Scientist: The target is a bacterial Dabb family protein, with this sequence: MIKHIVFFKLSEDGMNQKDEIVNKLNNLKNEIDFIVDLEVGLNFAQEDRACDISLIVILNSKEDLEAYAVHDKHIPVVQFIKQYATESKVVDYEVK

The starting antibody Fv, numbered sequentially along each chain, is: VH: EVQLVESGGGLVQPGGSLRLSCAASGFILRHYKMSWVRQAPGKGLEWVATISYSGGKTYYLDSVKGRFTISRDSSKNTLYLQMNSLRAEDTAVYYCAPLGKRGLNYWGQGTLVTVSS VL: DIQMTQSPSSLSASVGDRVTITCKASQNIDTYLAWYQQKPGKAPKTLIYLADDLQTGVPSRFSGSGSGTDFTLTISSLQPEDFATYFCLQVYSLPYTFGQGTKVEIK

This is the structural model for those sequences.
Amino acid sequence: MIKHIVFFKLSEDGMNQKDEIVNKLNNLKNEIDFIVDLEVGLNFAQEDRACDISLIVILNSKEDLEAYAVHDKHIPVVQFIKQYATESKVVDYEVK
Amino acid sequence: EVQLVESGGGLVQPGGSLRLSCAASGFILRHYKMSWVRQAPGKGLEWVATISYSGGKTYYLDSVKGRFTISRDSSKNTLYLQMNSLRAEDTAVYYCAPLGKRGLNYWGQGTLVTVSS
Amino acid sequence: DIQMTQSPSSLSASVGDRVTITCKASQNIDTYLAWYQQKPGKAPKTLIYLADDLQTGVPSRFSGSGSGTDFTLTISSLQPEDFATYFCLQVYSLPYTFGQGTKVEIK
């Protein structure tokens, strides 16, 4: 089982779009049937190192992560977020 | 490693039928939007058909619609193209590939279909 | 249906030349365009996706640009292994459509 975790930091314009970003990310679970689970969070704490949005995607395998990465329902969401994200960081790991 | 292996090509008379297969290994075929692409001898690439992730929606080149059927057997990890009422202009090498908004370099070697009297 | 018009249909060039191939879409396809390389008797090979992103293992002398309707593939310094036929493909919407191809030949 794989956890794919992404943190986004948004531009000022991106903060005005955060609810739409959250909605598009949440909808991926409905569009991609091999996602085991998906969670989107909005940051509430103010600190210098904080990001603005978290995404956690649970997948069965590394092969499913590859399929997720190129999925035609995922790509337009990636392109939308790119307009508003100043930074993204990712961790992918196996759950033992 | 990812492999796609096409088979089922051959020589057939006009009006005949063939069934092409594309066996996949190293990836789960139903998780991709899968396509058939053909190339007539000395010609360019032509998209033929696509099957959606759900397997419920299929799309066809106008000139093959009603004659060709794309399908998938997820238990065998295999894509099919049933070709009926074949014509000389269907003569081509047929490839399977996961075409999509972000392309992958996953292509089979192709299988030759020759339609000749 | 979206038509893809590729130019030129063929060209002759020498090793070290800069080569430019264009593809025009009949309607806006955003950045949903791919470039392929094909050598005789072989399957196509993906070079570029999303108009300007290099596929893994593709040399940096290849680059793509454009959005909307006008797209360009550039080879900054042609190498002997680059003599091939190049195709664009729109993947914005079905039915998918290829350009007619550009054959790059040694001069």
């Amino acid at each position: 089982m794989i956890k794919h975790i992404v943190f986004f930091k948004l531009s000022e314009d991106g903060m005005n779009q955060k609810d739409e970003i959250v909605n598009k990310l949440n909808n991926l679970k409905n569009e991609i049937d091999f996602i085991v689970d998906l969670e989107v969070g909005l940051n509430f704490a103010q600190e210098d190192r904080a990001c603005d949005i978290s995404l956690i995607v649970i997948l069965n395998s590394k092969e499913d992560l590859e399929a997720y990465a190129v999925h035609d329902k995922h790509i337009p969401v990636v392109q939308f977020i790119k307009q508003y994200a100043t930074e993204s960081k990712v961790v992918d790991y196996e759950v033992k | 490693e990812v492999q796609l292996v096409e088979s089922g090509g051959g020589l057939v008379q006009p009006g005949g039928s063939l069934r092409l297969s594309c066996a996949a290994s190293g990836f789960i075929l139903r998780h991709y939007k899968m396509s058939w692409v053909r190339q007539a001898p000395g010609k360019g690439l032509e998209w033929v058909a696509t099957i959606s992730y759900s397997g419920g929606k299929t799309y066809y080149l106008d000139s093959v619609k009603g004659r060709f059927t794309i399908s998938r057997d997820s238990s065998k990890n295999t894509l099919y193209l049933q070709m009926n009422s074949l014509r000389a202009e269907d003569t081509a090498v047929y490839y399977c590939a996961p075409l999509g908004k972000r392309g992958l370099n996953y292509w089979g070697q192709g299988t030759l279909v020759t339609v000749s009297s | 249906d979206i038509q893809m018009t590729q130019s030129p249909s063929s060209l002759s060039a020498s090793v070290g030349d800069r080569v430019t191939i264009t593809c025009k879409a009949s309607q806006n396809i955003d950045t949903y365009l791919a470039w392929y390389q094909q050598k005789p008797g072989k399957a196509p090979k993906t070079l570029i996706y999303l108009a300007d992103d290099l596929q893994t293992g593709v040399p940096s002398r290849f680059s793509g640009s454009g959005s909307g309707t006008d797209f360009t593939l550039t080879i900054s310094s042609l190498q002997p292994e680059d003599f091939a036929t190049y195709f664009c493909l729109q993947v914005y919407s079905l039915p998918y459509t290829f350009g007619q191809g550009t054959k790059v030949e040694i001069k």

Colleague: All structures and outcomes here are computed, not measured, with each effect judged by comparing predicted interfaces.

Scientist: What happens with VH Tyr32Trp and Lys33Trp in CDR-H1, together with Arg102Val in CDR-H3?

Colleague: This candidate is expected to be a much weaker binder. Originally, VH Tyr32 rests against the target's Ala67 and Val70, VH Lys33 forms a salt bridge with target Asp72, and VH Arg102 lies against target Val70 and Ile75. The mutated Fv cannot be placed reliably. Added bulk and the loss of a charge pair are plausible causes, but the mutations can't be separated. The starting sequence remains the working design.

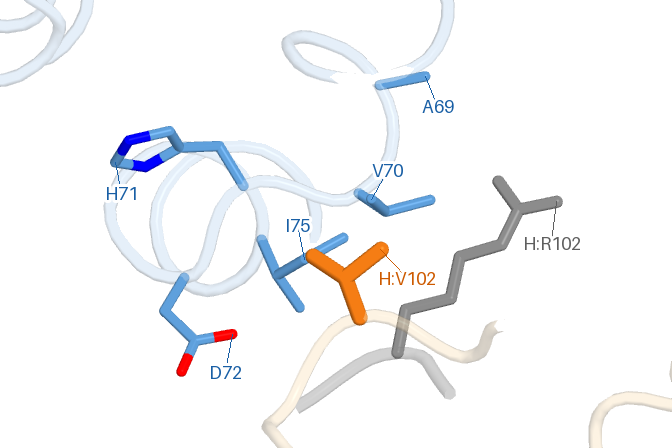
VH Arg102Val is overlaid on the earlier pose near target Val70 and Ile75, with the old side chain gray, the new one orange and target residues blue. These views use one predicted model apiece and draw its polar contacts as dashes; the text counts only contacts that most of the models share.

Scientist: And VH Lys101Tyr alone, in CDR-H3?

Colleague: It ranks far lower and is dropped. VH Lys101 hydrogen-bonds through its backbone to target Asp72 and sits against the target's Asp72, Ile75 and Pro76. With tyrosine, no dependable binding arrangement emerges. Tyrosine could make the same backbone bond, so the old contacts don't explain the loss.

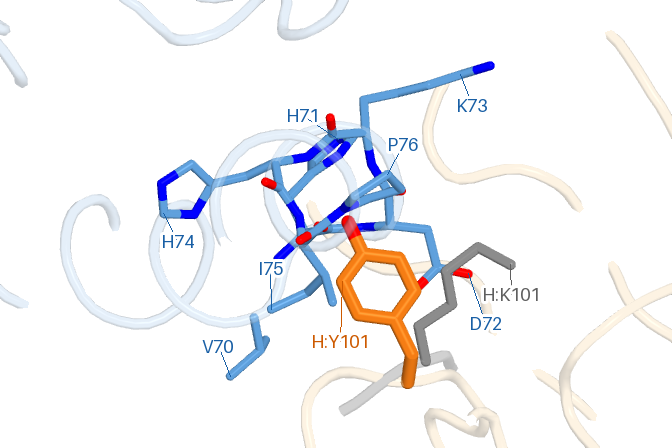
VH Lys101Tyr is overlaid on the earlier pose beside target Asp72, Ile75 and Pro76.

Scientist: How about VH Gly26Tyr in CDR-H1 with VH Arg102Ala?

Colleague: The pair is predicted to improve binding, and both mutations enter the working design. VH Gly26 only grazes target Glu63, and the tyrosine finds no lasting contact. Alanine keeps the arginine's packing against target Val70 and Ile75, suggesting that a small nonpolar side chain is enough for these hydrophobic helix residues. Elsewhere, VH His31 gains contact with target Ala67, and VH Ser54 gains a hydrogen bond to target Asp33. Neither mutation can take the credit alone.

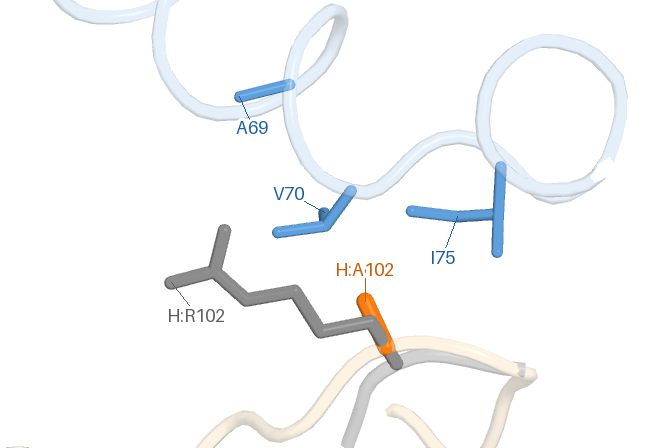
VH Arg102Ala is shown with target Ala69, Val70 and Ile75.

Scientist: What about VH Ala102Met with VL Asp53Ile in CDR-L2?

Colleague: That ranks lower, so neither is kept. Methionine reaches the same target residues as alanine, Val70 and Ile75, and its extra length brings no new partner. VL Asp53 lies at the fringe of target Lys82, while isoleucine has no consistent contact. Crowding or the loss of a weak charge attraction could be responsible.

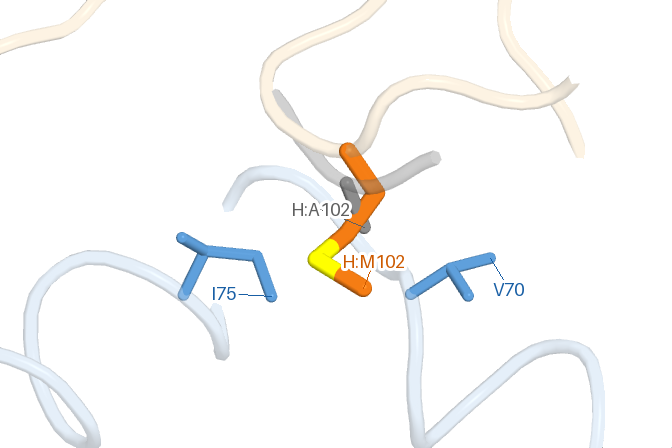
VH Ala102Met appears beside target Val70 and Ile75.

Scientist: Suppose VH Lys101Tyr comes with VL Leu50Arg and Asp53Gly, both in CDR-L2?

Colleague: The combination is predicted to impair binding severely and is set aside. In the working design, VH Lys101 and VL Leu50 both touch target Ile75, and VL Asp53 brushes target Lys82. The candidate has no well-defined position on the target. A charge beside Ile75 may be unfavorable, though any of the three mutations could contribute.

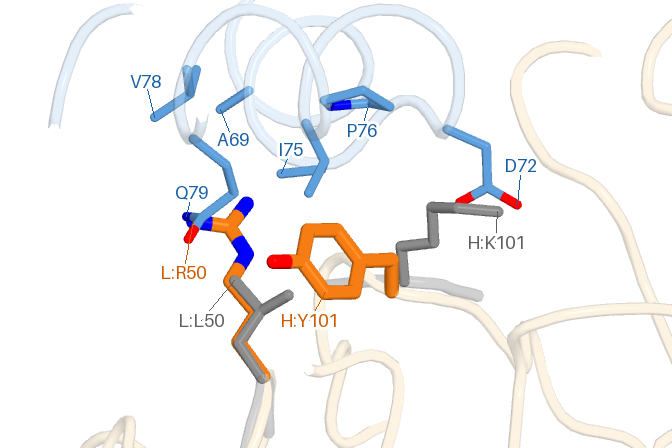
VH Lys101Tyr and VL Leu50Arg are overlaid on the earlier pose near target Asp72, Ile75, Pro76 and Gln79.

Scientist: What does VL Thr31Ile do, in CDR-L1?

Colleague: It ranks about the same. Threonine scarcely reaches Gln79 on a target helix, whereas isoleucine packs against it. Extra nonpolar contact with this polar residue seems to add little, and the working design keeps threonine.

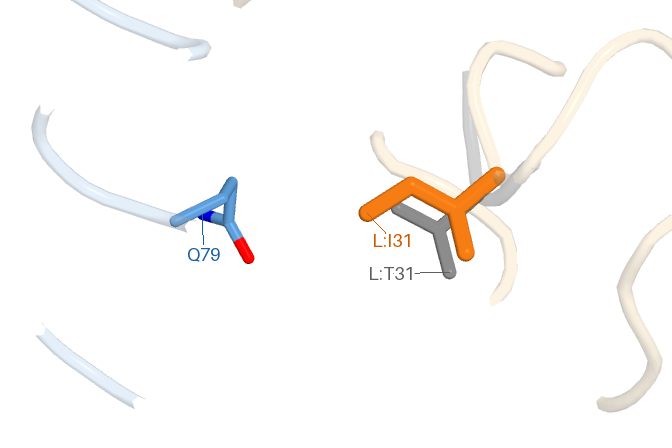
VL Thr31Ile is shown next to target Gln79.

Scientist: And VH Tyr53Trp, in CDR-H2?

Colleague: This one is expected to be a weaker binder. Tyrosine leans on His71 in a target loop and hydrogen-bonds to the backbone of target Asp72. Tryptophan bonds to His71 instead and spreads across the target's His71, Asp72 and Lys73. VL Leu50 gains contact with target Gln79, but VH Lys33 loses its packing against target Asp72. The larger ring may disturb the fit around that aspartate, so tyrosine stays.

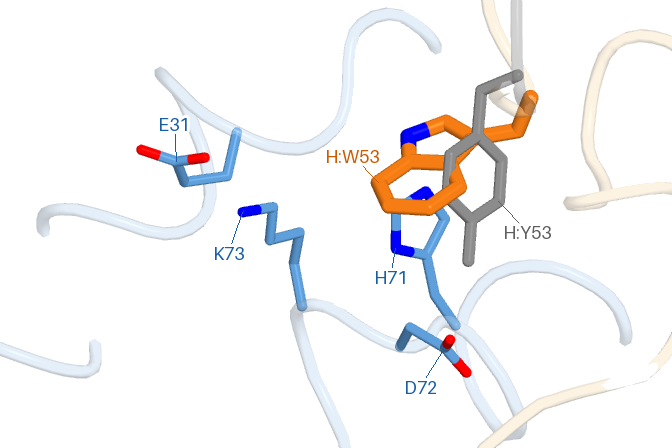
VH Tyr53Trp is shown with target Glu31, His71, Asp72 and Lys73.

Scientist: What comes of VH Gly55Asp in CDR-H2, plus VH Lys101Tyr and Gly103Thr in CDR-H3?

Colleague: This candidate ranks higher and becomes the working design. VH Tyr101 preserves the lysine's backbone bond to target Asp72 and its packing against the target's Asp72, Ile75 and Pro76. VH positions 55 and 103 make no persistent target contact before or after. An aromatic ring can suit isoleucine and proline, yet both earlier candidates with this tyrosine rank far lower. Its effect therefore seems to depend on its surroundings, perhaps on VH Thr103 shaping the loop, though nothing isolates that.

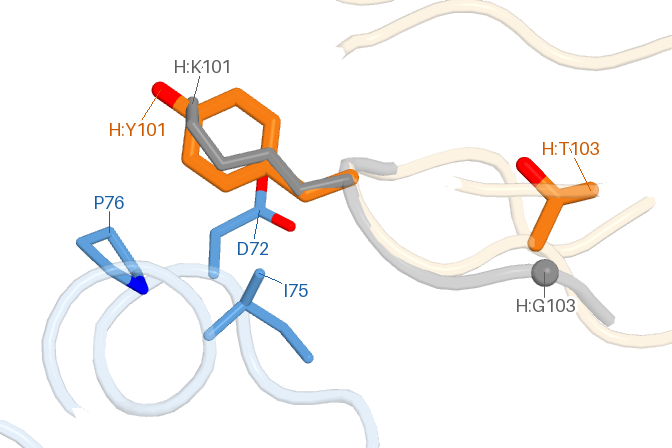
VH Lys101Tyr and Gly103Thr appear with target Asp72, Ile75 and Pro76.

Scientist: Within that loop, what about VH Gly100Ser and Tyr101Arg?

Colleague: Together they are predicted to impair binding greatly, and neither is adopted. VH Gly100 just touches target Asp72, beside the backbone bond from VH Tyr101. After mutation, the complex is too uncertain to read contacts from. Arginine might seem a natural partner for aspartate, but that bond uses the main chain, and replacing glycine may alter its path.

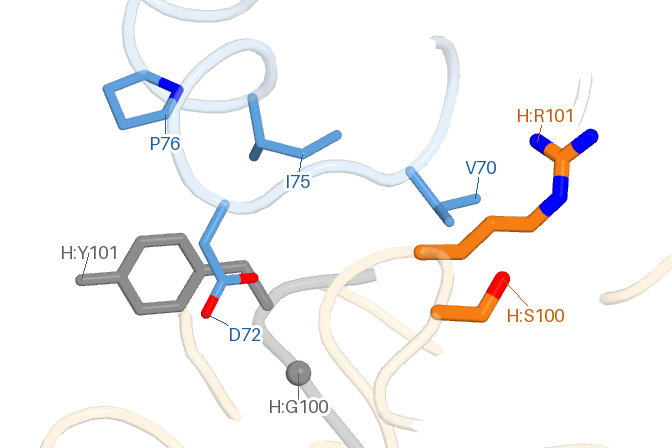
VH Tyr101Arg and Gly100Ser are overlaid on the earlier pose near target Val70, Asp72, Ile75 and Pro76.

Scientist: How does VL Leu50Asn fare by itself?

Colleague: It is expected to be a far weaker binder. Leucine meets target Ile75, and with asparagine the Fv has no reliable placement. The two side chains are fairly close in size, which points to a need for hydrophobic character here. Leucine is retained.

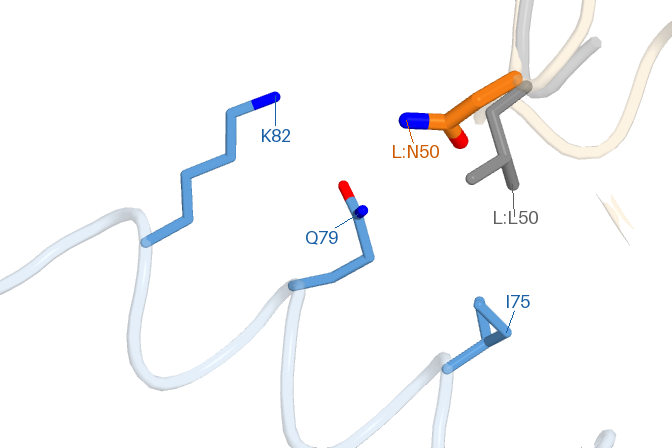
VL Leu50Asn is overlaid on the earlier pose beside target Ile75, Gln79 and Lys82.

Scientist: And VH Leu104Phe, in CDR-H3?

Colleague: That ranks far lower, leaving the working design unchanged. Leucine sits against target Val70, while the phenylalanine candidate gives no trustworthy complex. Both are hydrophobic, so the likely difficulty is fitting a larger, rigid ring into the leucine's space.

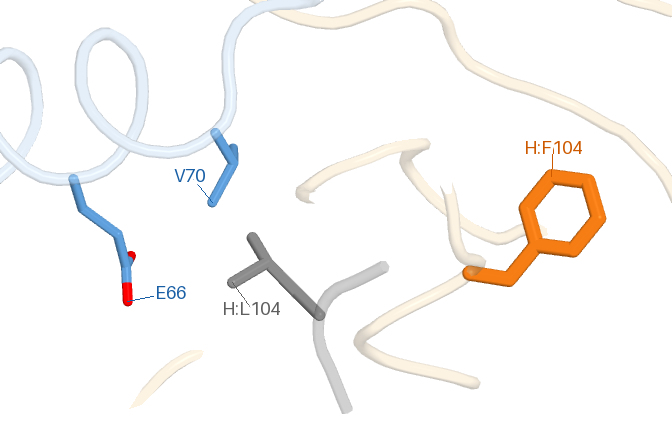
VH Leu104Phe is overlaid on the earlier pose near target Glu66 and Val70.

Scientist: What about VH Gly100His on its own?

Colleague: It is predicted to impair binding sharply, so glycine stays. Glycine makes only a glancing contact with target Asp72, yet histidine leaves the binding mode unresolved. Both candidates that replace this glycine fare badly, suggesting that the loop needs either its small size or its backbone freedom.

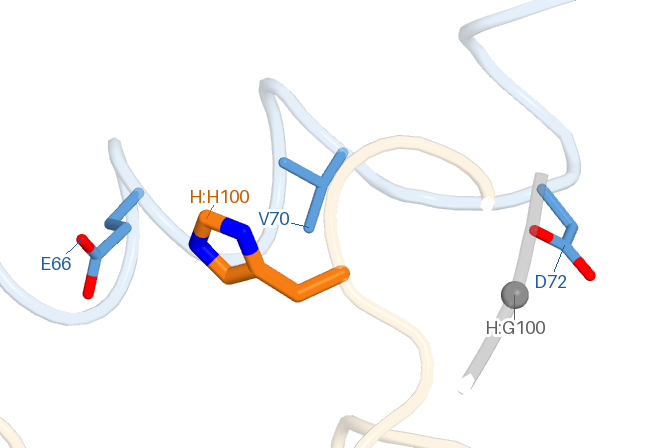
VH Gly100His is overlaid on the earlier pose with target Glu66, Val70 and Asp72.

Scientist: What does the charge reversal VH Lys57Asp do, in CDR-H2?

Colleague: This candidate is expected to be a stronger binder, and the mutation joins the working design. Neither side chain holds a contact with the target, and the hydrogen bond from VH Ser54 to target Asp33 disappears. The gain belongs to this single mutation, but the contacts don't explain it.

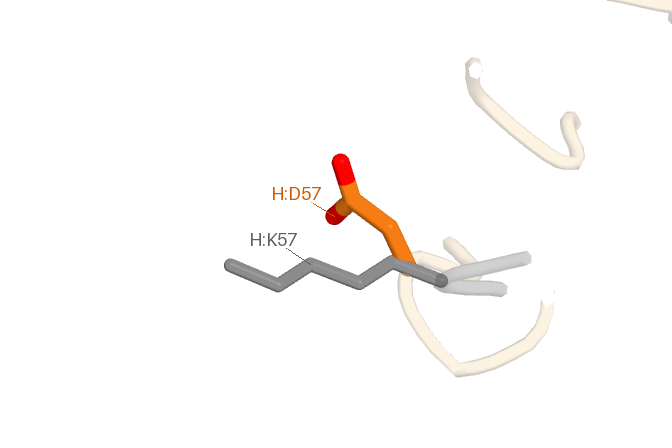
VH Lys57Asp is shown with no target residue close enough to draw.

Scientist: How about VH Ile28Thr in CDR-H1, VL Thr31Ile, and VL Leu94Asp in CDR-L3?

Colleague: Predicted binding is essentially unchanged, and none is carried forward. VH Ile28 skims the target's Glu63 and Asp64, while threonine skims only Glu63. VL Ile31 again packs against target Gln79, and VL position 94 has no stable contact either way. VH His31 loses contact with target Ala67. These changes may be minor or may offset one another.

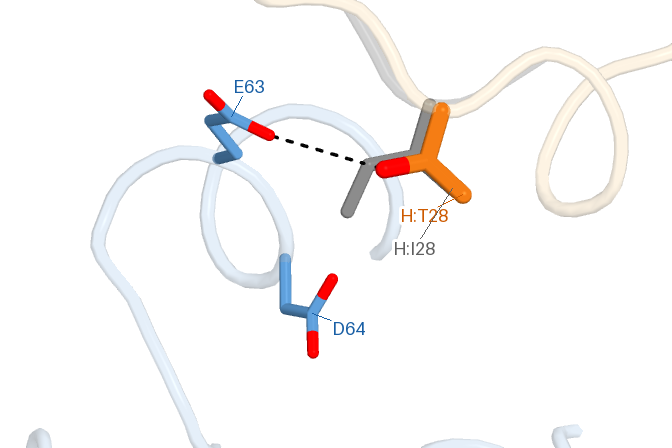
VH Ile28Thr appears near target Glu63 and Asp64.

Scientist: And VH Ile28Thr alone?

Colleague: It ranks about level with the working design, which keeps isoleucine. Both side chains lightly touch target Glu63 and Asp64, and VH His31 again loses its packing against target Ala67. Neither that contact nor the choice between these two side chains appears decisive.

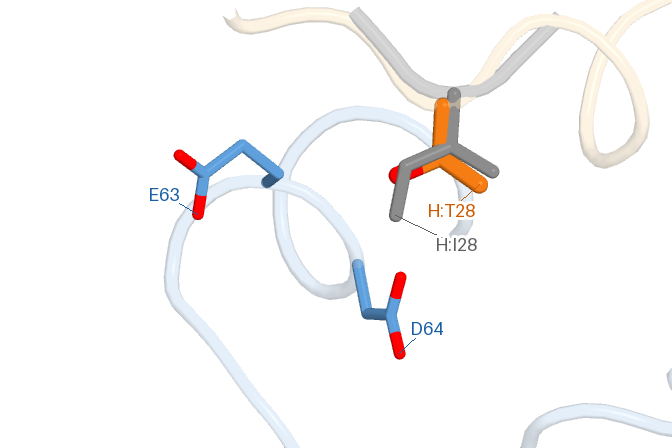
The single mutation VH Ile28Thr is shown with target Glu63 and Asp64.

Scientist: What happens with VH His31Tyr and Lys33Asn in CDR-H1, plus VH Tyr101Val?

Colleague: The candidate ranks far lower and is discarded. VH His31 normally contacts the target's Phe34 and Ala67 and hydrogen-bonds to its Asp64, while VH Lys33 and Tyr101 both hold target Asp72. No credible placement remains after mutation. Asparagine cannot supply the salt bridge, which may matter, but three interface residues change at once.

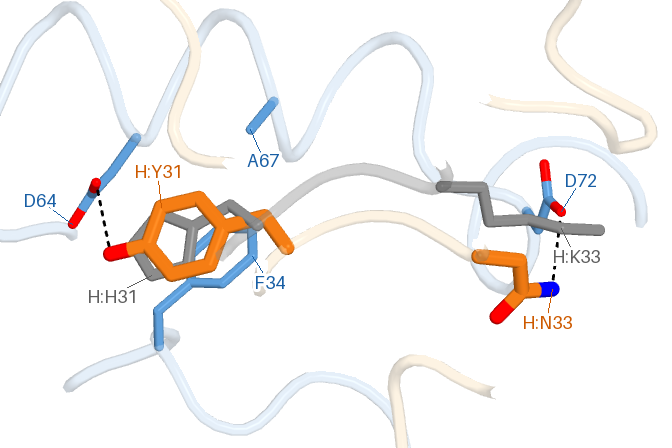
VH His31Tyr and Lys33Asn are overlaid on the earlier pose near target Phe34, Asp64, Ala67 and Asp72.

Scientist: What about VH Tyr53Phe with VH Tyr101Pro?

Colleague: They are predicted to impair binding heavily, so both tyrosines stay. Phenylalanine still lies against target His71 and Asp72, but it lacks the hydroxyl and loses the bond to the Asp72 backbone. Proline, which has no backbone NH, still touches target Asp72 and Ile75 but loses the other bond to Asp72 and the contact with target Pro76. Target Asp33 also trades a salt bridge with VH Arg30 for a hydrogen bond with VH Ser54. Much of the packing survives, so the lost polar interactions are a plausible cause.

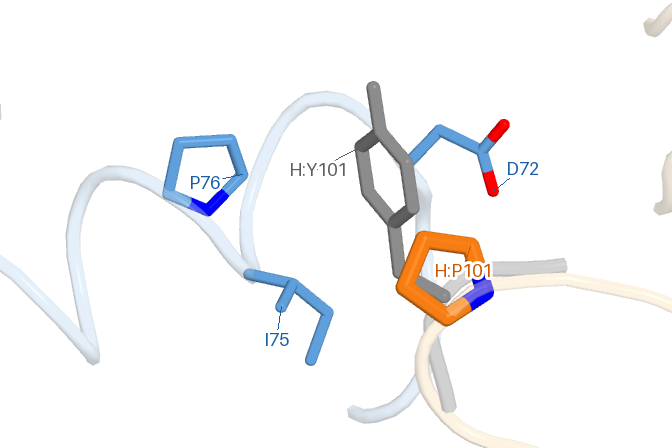
VH Tyr101Pro is shown beside target Asp72, Ile75 and Pro76.

Scientist: And VH Tyr53Ala and Tyr101Gly, with VL Tyr32Asp in CDR-L1?

Colleague: This is expected to be a much weaker binder and is not kept. It removes the VH rings covering the target's His71, Asp72, Ile75 and Pro76, and puts a charge where VL Tyr32 grazes the latter two. Its position on the target is uncertain. Lost packing could account for that, although the individual effects are unknown.

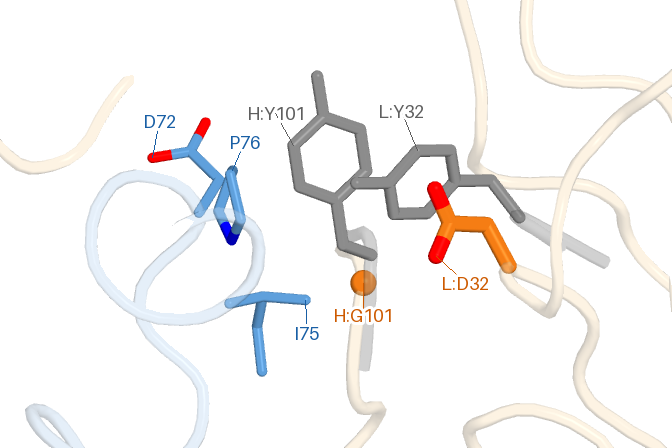
VH Tyr101Gly and VL Tyr32Asp are overlaid on the earlier pose near target Asp72, Ile75 and Pro76.

Scientist: Which design is best overall?

Colleague: The working design with VH Gly26Tyr, Gly55Asp, Lys57Asp, Lys101Tyr, Arg102Ala and Gly103Thr, and an unchanged VL. It ranks far higher than the start, and its interface is predicted with confidence. Its sequence is: VH: EVQLVESGGGLVQPGGSLRLSCAASYFILRHYKMSWVRQAPGKGLEWVATISYSDGDTYYLDSVKGRFTISRDSSKNTLYLQMNSLRAEDTAVYYCAPLGYATLNYWGQGTLVTVSS VL: DIQMTQSPSSLSASVGDRVTITCKASQNIDTYLAWYQQKPGKAPKTLIYLADDLQTGVPSRFSGSGSGTDFTLTISSLQPEDFATYFCLQVYSLPYTFGQGTKVEIK

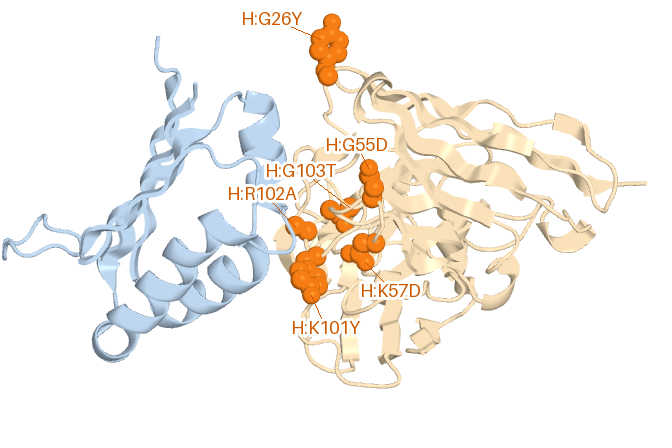
The whole final complex shows the target in pale blue, the binder in pale orange, and side chains that differ from the start as orange spheres.

Scientist: So what does this target want from a binder?

Colleague: The predictions favor a polar grip on target Asp72, with a salt bridge from VH Lys33, a hydrogen bond from VH Tyr53 to its backbone, and a bond from the backbone of VH position 101. Tyrosine fits at 101, but only appears favorable alongside other mutations. Next to this grip, the target's Val70 and Ile75 favor closely fitting nonpolar side chains, with alanine at VH 102 and leucines at VH 104 and VL 50.

Around that center in the final model, VH Arg30 pairs with target Asp33, VH His31 bonds to target Asp64, VH Tyr32 to the backbone of target Ala67, and VH Tyr106 to target Glu66. Aspartate is also favored at VH 57, despite making no steady contact.

The predictions argue against replacing VH Gly100, enlarging VH 53 or 104, making VL 50 polar, or giving up the bonds to target Asp72. Extra packing at the edge, as on target Gln79, is expected to add little.